The target was nucleoside 2-deoxyribosyltransferase from a Caldilineaceae bacterium.

Target sequence: MPMQNIAICGSMTFIEQMRALCNELEAKGHRVFLPQDDEFDYQMRNAEAQIARKQKYIDDHLTKIRMSDAVLIANYDKHGVAGYIGPNTLMEMAFAYALGKEIWLLHAPGAQACQVEVLGLQPTVLEGFLQHLPNK

Starting nanobody, numbered sequentially along the chain: QVQLVETGGGLVQPGGSLRLSCTASGFTVSQYRMTWYRQAPGKQRELVAVIFGRFARTNYTDSVRGRFTISRDNTKNMVYLQMNSLKPEDTAVYYCNVGSSDSWGQGTQVTVSS

Structure prediction before any mutation:
């Protein structure tokens, strides 16, 4: 696979796992965008500040997805759900879909409210291994 | 349960063509990396062609590039390998596979001989 621009999307709960994915992809010669979110500021501010910060987060992530060839969905287990996908991640999958980008789902999504929507966005499931991405 | 069934092999003269089919059940072919491999007697199984992603990106081993075409039909849940300009060196059992599965079908024999 030629060098790709890849945006990693996932809950900030998984930041250490997402950094490991980033390192692995960069070692393969890809350019990687990690999510940037100041969750500390949200926790210290009121709901109005959270909404304003969310708007900036959405715009920043949309910009990263536009610059990317693919999004990698770091959907680790959370809240007792295998392959968890939260509202931010689902929204980013929809952005990638609308912008004609590849959608790579790290794990098959387990039973959850948005499972049908996730699969309907035509992701490619990697079965937990980046080696499933095609080589050049 | 995941199953892959290869068909379409046969005996063909050099320069001829064959189309292999892989019928998949238990998963959706467009959601996984799909690969054709081949194995000649006494040799290791080697990658031939791959199809990946929602835009059906393809790649090929050098010895078949320009002669073989991998494709898929999402409505029939099938993967194909169109083989043109066949050479005796293409003689092998051909297998399709999903992702990194260790589960292999019986394959389909392709024999290129005059």
């Amino acid at each position: 696979m030629p060098m790709q621009n890849i945006a990693i999307c996932g809950s900030m709960t998984f930041i250490e796992q997402m950094r490991a994915l980033c390192n692995e992809l960069e070692a393969k010669g890809h350019r990687v965008f990690l999510p940037q979110d100041d969750e500390f500021d949200y926790q210290m501010r009121n709901a109005e500040a959270q909404i304003a910060r969310k708007q900036k987060y959405i715009d920043d992530h949309l910009t990263k997805i536009r610059m990317s060839d693919a999004v990698l969905i770091a959907n680790y287990d959370k809240h007792g759900v295998a392959g968890y996908i939260g509202p931010n991640t689902l929204m980013e999958m929809a952005f990638a879909y609308a912008l004609g980008k590849e959608i790579w789902l790290l794990h098959a999504p387990g039973a959850q409210a948005c499972q049908v929507e996730v699969l309907g966005l035509q992701p490619t499931v990697l079965e937990g291994f980046l080696q499933h991405l095609p080589n050049k | 349960q995941v199953q892959l069934v290869e068909t379409g092999g046969g005996l063909v003269q050099p320069g001829g063509s064959l189309r292999l089919s892989c019928t998949a059940s238990g998963f959706t072919v467009s959601q996984y990396r799909m690969t054709w491999y081949r194995q000649a007697p006494g040799k290791q199984r080697e990658l031939v062609a791959v199809i990946f992603g929602r835009f059906a990106r393809t790649n090929y081993t050098d010895s078949v590039r320009g002669r073989f075409t991998i494709s898929r039909d999402n409505t029939k849940n099938m993967v194909y390998l169109q083989m043109n300009s066949l050479k005796p060196e293409d003689t092998a059992v051909y297998y399709c596979n999903v992702g990194s599965s260790d589960s292999w079908g019986q394959g389909t024999q392709v024999t290129v001989s005059s």

All structures and binding outcomes here were computed, not measured.

## Candidate 1: F55N

The binder's F55, in CDR2, lay against target residues G100, K101 and E102, and its backbone hydrogen-bonded to E102. For binding to the target, F55N was predicted to be detrimental. No reliable pose emerged, perhaps because a small polar amide could not replace the ring's broad contact surface. The starting design remained the incumbent, the best so far.

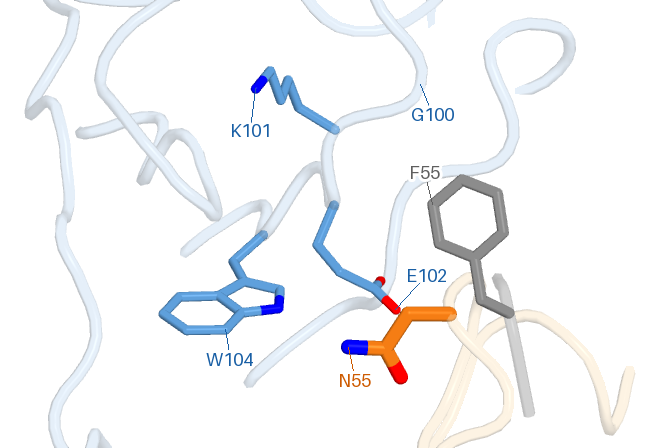
F55N overlaid on the earlier pose near target G100, K101 and E102, with the old side chain gray, the new one orange and target residues blue. Each close-up shows one of several predicted models, with close polar atoms joined by dashes; the text follows the consensus of the predictions, so the two can differ.

## Candidate 2: G53A/F55N

F55N was paired with a change at G53, a CDR2 residue that grazed the target's E102 and T124. The G53A/F55N variant probably bound less strongly, according to the prediction. Its placement was again uncertain. Since F55N alone had been unfavorable, little could be concluded about alanine.

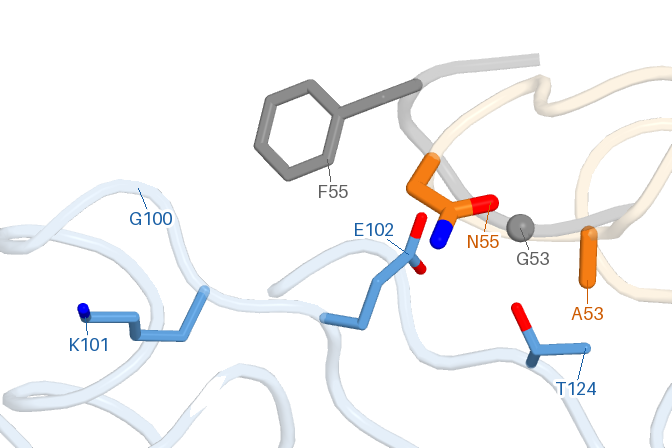
G53A/F55N overlaid on the earlier pose near target G100, K101, E102 and T124.

## Candidate 3: N59S

N59, in CDR2, hydrogen-bonded to the backbone of target N135. Swapping in N59S was expected to leave the nanobody an about equally good binder. Serine lost that bond and only brushed target K136, suggesting that the bond contributed little. The incumbent stayed.

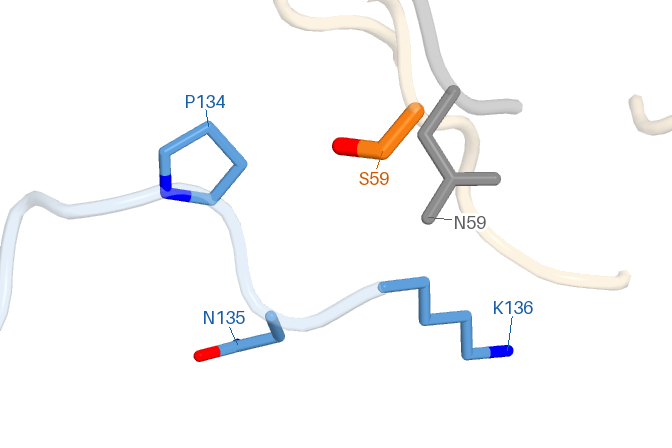
N59S beside target P134, N135 and K136.

## Candidate 4: G99L

G99, in CDR3, made only glancing contact with the target's H132. With G99L, the complex was predicted to form less readily. The variant had no dependable pose. Leucine may have crowded the site, or the loop may have needed a backbone shape that glycine adopts more easily.

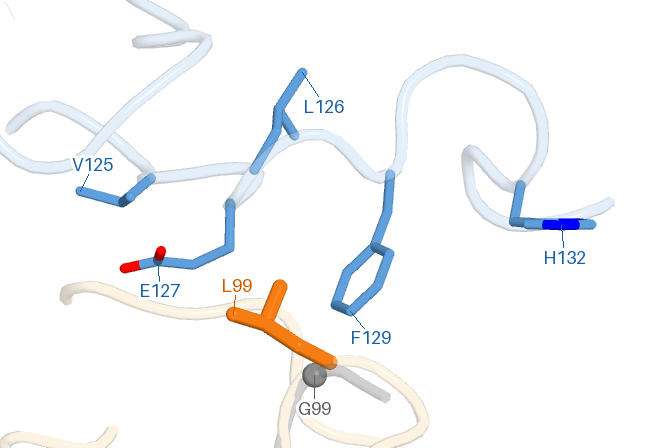
G99L near target E127, F129 and H132.

## Candidate 5: F52T

F52, in CDR2, rested on a largely hydrophobic target patch of W104, T124, L126, L133 and P134. As a variant of the incumbent, F52T was a weaker predicted binder. It could not be placed with confidence, and threonine's hydroxyl was plausibly a poor match for this nonpolar surface.

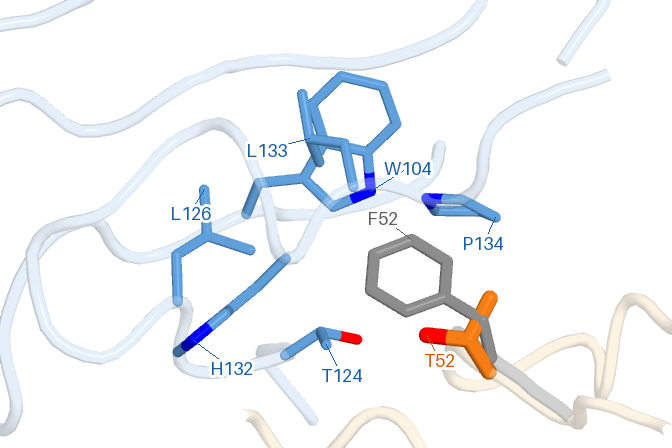
F52T overlaid on the earlier pose near target W104, T124, L126 and P134.

## Candidate 6: F52V

The same phenylalanine, spanning the target patch from W104 to P134, was changed to valine. For binding, F52V was computed to be beneficial, and it became the incumbent.

V52 kept only the contacts with W104 and P134, but other binder residues shifted. R57 reached target P134, while S100 gained a backbone hydrogen bond to target E127 and traded its packing on H132 for F129. A smaller side chain may have let the binder seat better. Valine resembles threonine in shape, so their contrast pointed to a need for nonpolar character.

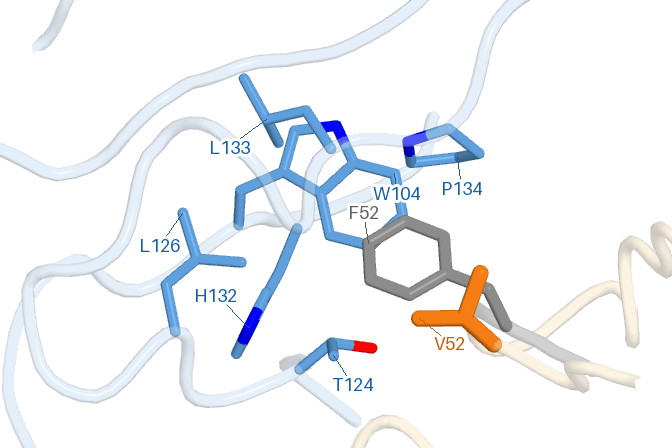
F52V beside target W104, T124, L126 and P134.

## Candidate 7: S30T/S100T

S30, in CDR1, skimmed target P123 and T124. S100, in CDR3, touched target F129 and hydrogen-bonded to H132 and, through its backbone, to E127. The S30T/S100T variant probably bound more strongly, by the calculation, and both changes were carried forward.

T30 remained peripheral. T100 kept the backbone bond, redirected its side-chain bond to E127, and nestled against E127, F129 and H132. The binder's F55 lost its backbone bond to target E102. Threonine's extra methyl at position 100 offered a plausible explanation for the gain, but neither change was tested alone.

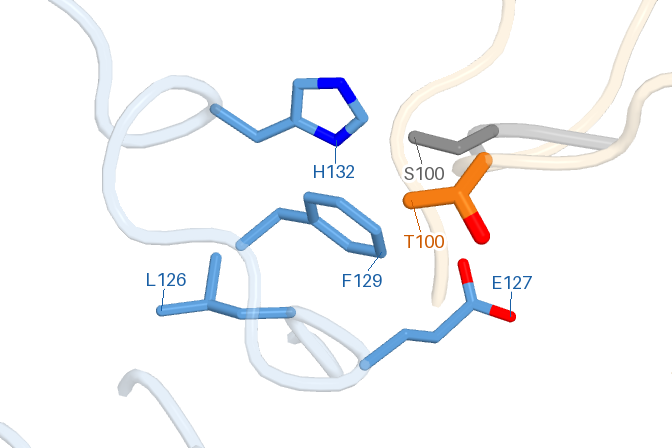
S100T beside target E127, F129 and H132.

## Candidate 8: F55R

The binder's F55 still covered target G100, K101 and E102. Swapping in F55R was predicted to leave a much weaker binder. No credible pose was found. Although arginine might have paired with E102, a flexible charged chain next to K101 was apparently no substitute for the flat ring.

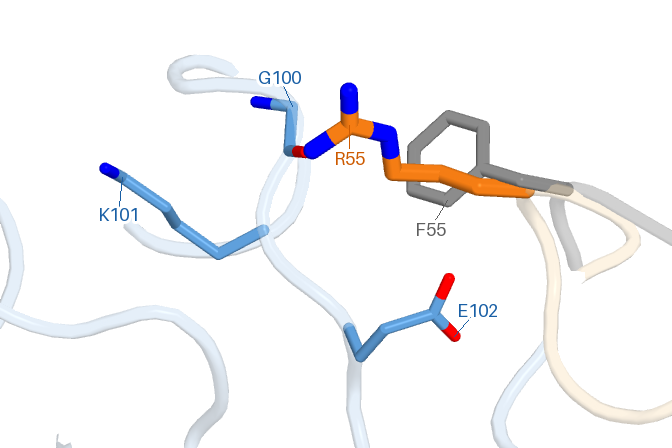
F55R near target G100, K101 and E102.

## Candidate 9: V52I

The binder's V52 contacted target W104 and P134. With V52I, the complex was expected to form more readily, and this candidate became the incumbent. Isoleucine held both contacts and recovered the one with target T124, although the binder's T100 stopped packing against target H132. The extra carbon likely filled space left by valine without restoring phenylalanine's bulk.

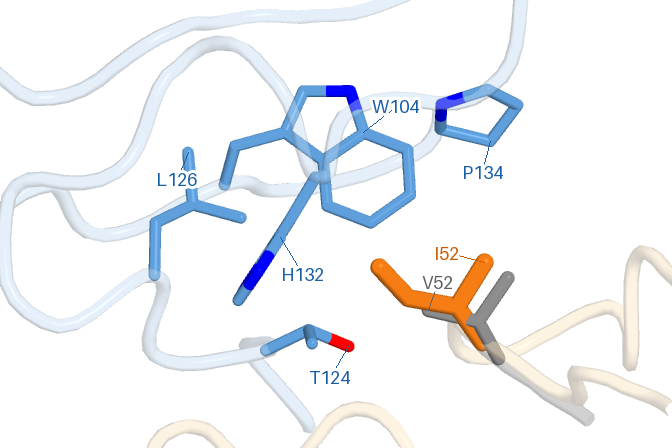
V52I beside target W104, T124 and P134.

## Candidate 10: F55W

A larger aromatic replaced the binder's F55 over target G100, K101 and E102. As a variant of the incumbent, F55W was a weaker binder in the prediction. Tryptophan hydrogen-bonded to the backbone of G100 and restored the binder's backbone bond to E102, but no longer leaned on K101. The added bonds seemingly did not compensate for a poorer fit.

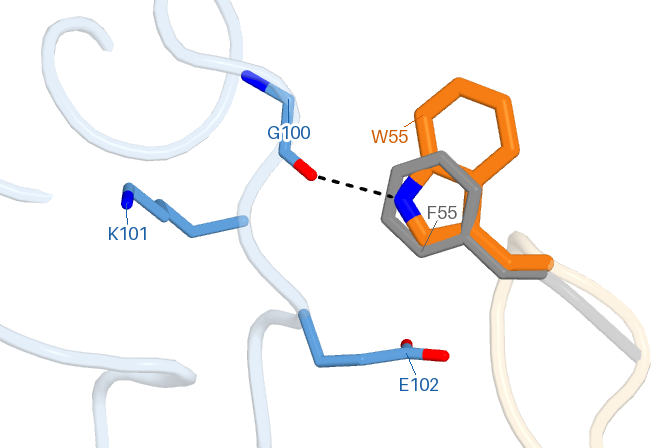
F55W beside target G100, K101 and E102.

## Candidate 11: R54G

R54, in CDR2, hydrogen-bonded to the backbones of target Y97 and K101 and lay along Y97, E102 and Q122, while its own backbone bonded to E102. For binding, R54G was predicted to be severely detrimental. The pose became uncertain. Removing the side chain presumably took away an anchor, and glycine may also have loosened the loop.

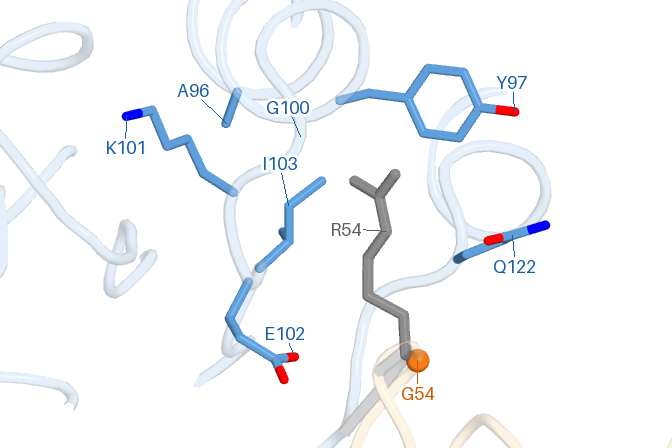
R54G overlaid on the earlier pose near target Y97, K101, E102 and Q122.

## Candidate 12: R33K/I52V

R33, in CDR1, rested against target H132, and I52 against target W104, T124 and P134. The R33K/I52V variant probably bound far less strongly, as modelled.

K33 still touched H132, V52 lost T124, and the binder's T100 regained H132. The return to valine undid an earlier gain, but the size of the drop suggested that lysine was costly too. The contacts did not show why.

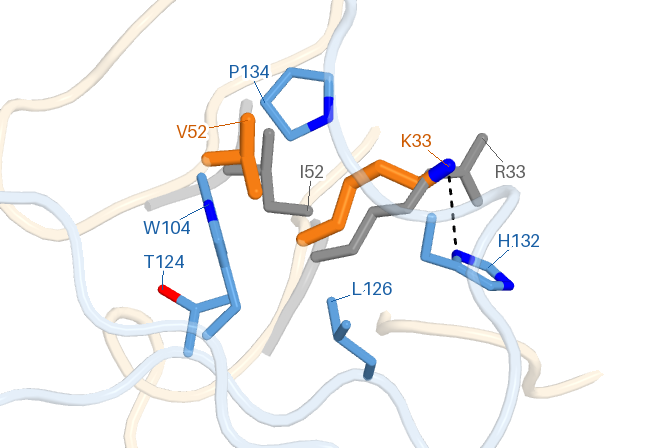
R33K/I52V near target W104, T124, H132 and P134.

## Candidate 13: T28I

T28, in CDR1, had no persistent contact with the target. Swapping in T28I left the nanobody an about equally good predicted binder. Isoleucine also stayed clear, which likely explained the indifference. The backbone bond from binder F55 to target E102 reappeared without evident benefit, and the change was not kept.

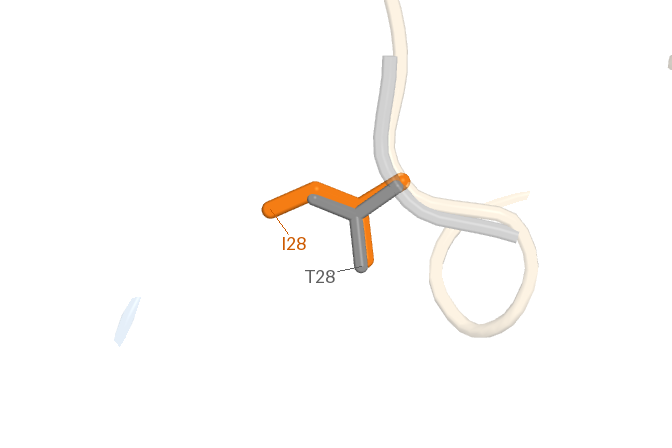
T28I, with no target residue close enough to be drawn.

## Candidate 14: R33N

This time the binder's R33, which lay against target H132, was changed alone. With R33N, the complex was predicted to form far less readily.

N33 touched target F129 instead, and binder L47 met H132. F55 regained its backbone bond to target E102, but Y32 lost its packing on target E127, T100 its backbone bond to E127, and R54 its bond to the target's K101 backbone. Arginine's long side chain and flat tip may therefore have helped position all three loops.

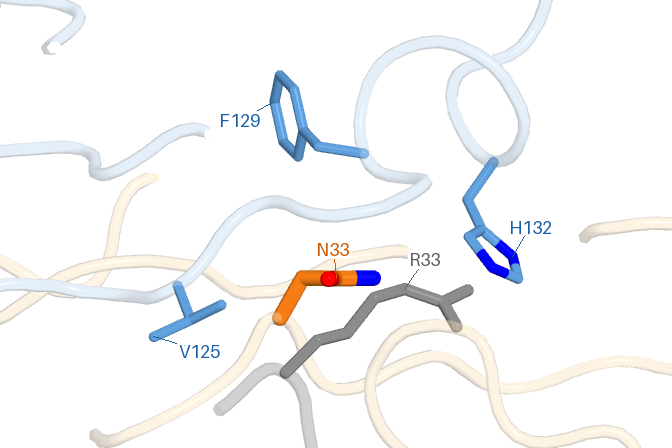
R33N near target V125, F129 and H132.

## Candidate 15: R54H

Histidine replaced the binder's R54, which bridged the target backbone at Y97 and K101. As a variant of the incumbent, R54H was a much weaker predicted binder. No trustworthy pose resulted. Histidine can donate hydrogen bonds, but was probably too short to reproduce that bridge.

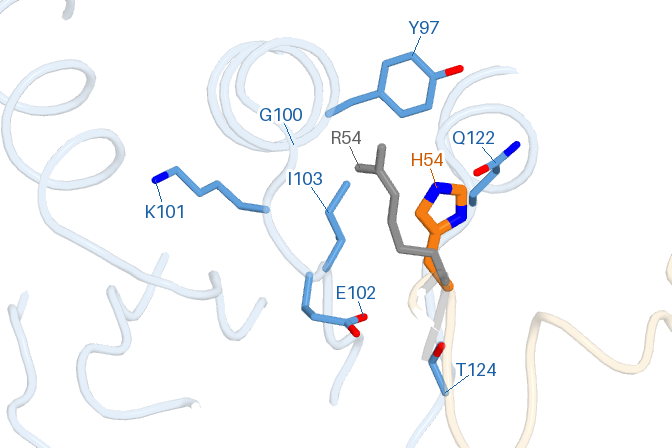
R54H overlaid on the earlier pose near target Y97, K101, E102 and Q122.

## Candidate 16: R54K

R54K kept a long, positively charged side chain where arginine bonded to target Y97 and K101. For binding, the change was computed to be strongly detrimental. Its placement was unresolved. Charge alone seemed insufficient, since lysine lacks the planar spread of donors with which arginine can engage separate backbone carbonyls.

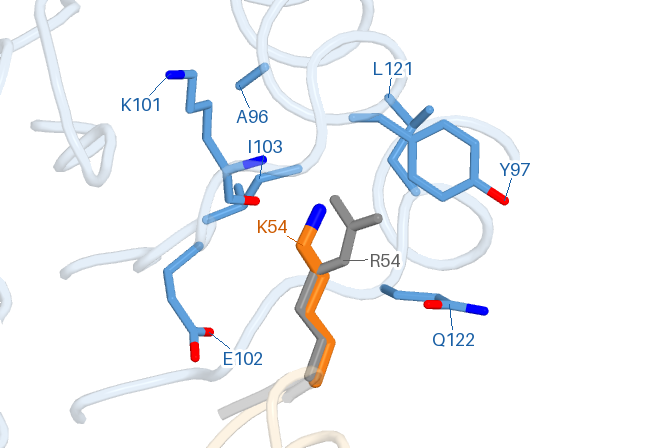
R54K overlaid on the earlier pose near target Y97, K101, E102 and Q122.

## Candidate 17: I52L/G53P

The binder's I52 sat on target W104, T124 and P134, and G53 lightly touched target E102, W104 and T124. The I52L/G53P variant was predicted to bind far less strongly. It gave no reliable pose. Proline could have distorted CDR2, or leucine's different branching could have spoiled the fit, and the two effects could not be separated.

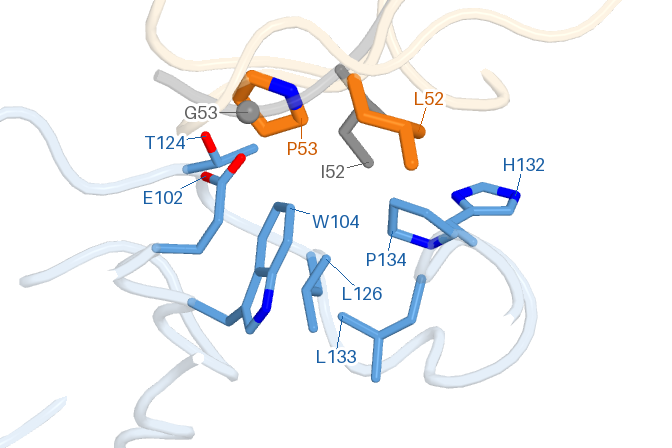
I52L/G53P overlaid on the earlier pose near target E102, W104, T124 and P134.

## Candidate 18: R54Y

Tyrosine replaced the binder's R54 alongside target Y97, K101, E102 and Q122. Swapping in R54Y was expected to leave a far weaker binder. The complex had no well-defined pose. A rigid ring with one hydroxyl presumably could not reproduce arginine's hydrogen bonding.

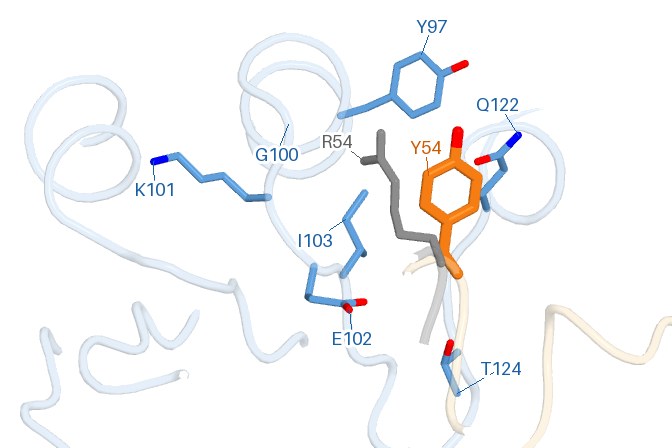
R54Y overlaid on the earlier pose near target Y97, K101, E102 and Q122.

## What the predictions favor

The best design was candidate 9, carrying S30T/F52I/S100T relative to the start. Its predicted binding was far better than the starting design's, though its interface was modelled with only moderate confidence.

Final sequence: QVQLVETGGGLVQPGGSLRLSCTASGFTVTQYRMTWYRQAPGKQRELVAVIIGRFARTNYTDSVRGRFTISRDNTKNMVYLQMNSLKPEDTAVYYCNVGTSDSWGQGTQVTVSS

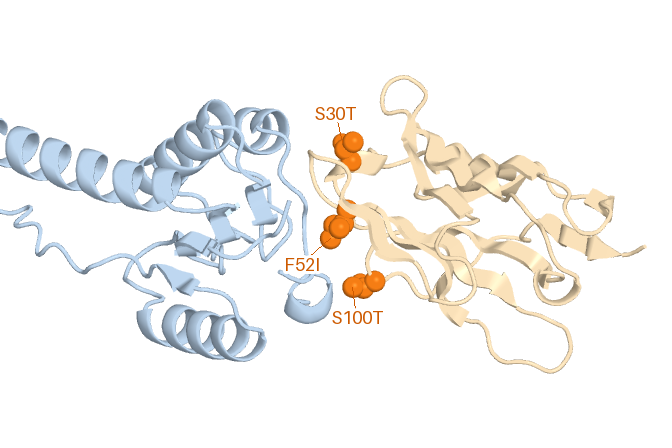
The final complex, with the target pale blue, the binder pale orange and side chains that differ from the start shown as orange spheres.

CDR2 carried much of the interface. The predictions favored a compact, branched hydrophobe at binder position 52, with isoleucine best against target W104, T124 and P134. They favored arginine at 54 to bond with the target backbone at Y97 and K101, and phenylalanine at 55 to cover target G100 to E102. Binder R57, never varied, formed a salt bridge with E102 in the final model.

In the other loops, arginine was preferred at binder position 33, against target H132. Threonine suited position 100, by target E127 and F129, although its credit was shared with T30. Binder Q31 and Y32, also unvaried, supplied a backbone-to-backbone bond with target V125 and packing on V125 and E127. Positions 28 and 59 tolerated the changes tried.

The predictions argued against replacing the binder's R54 or R33, even with lysine, and against a polar residue at 52, a polar, charged or larger one at 55, or bulk at 99. Glycine remained the cautious choice at 53, which was changed only in combination.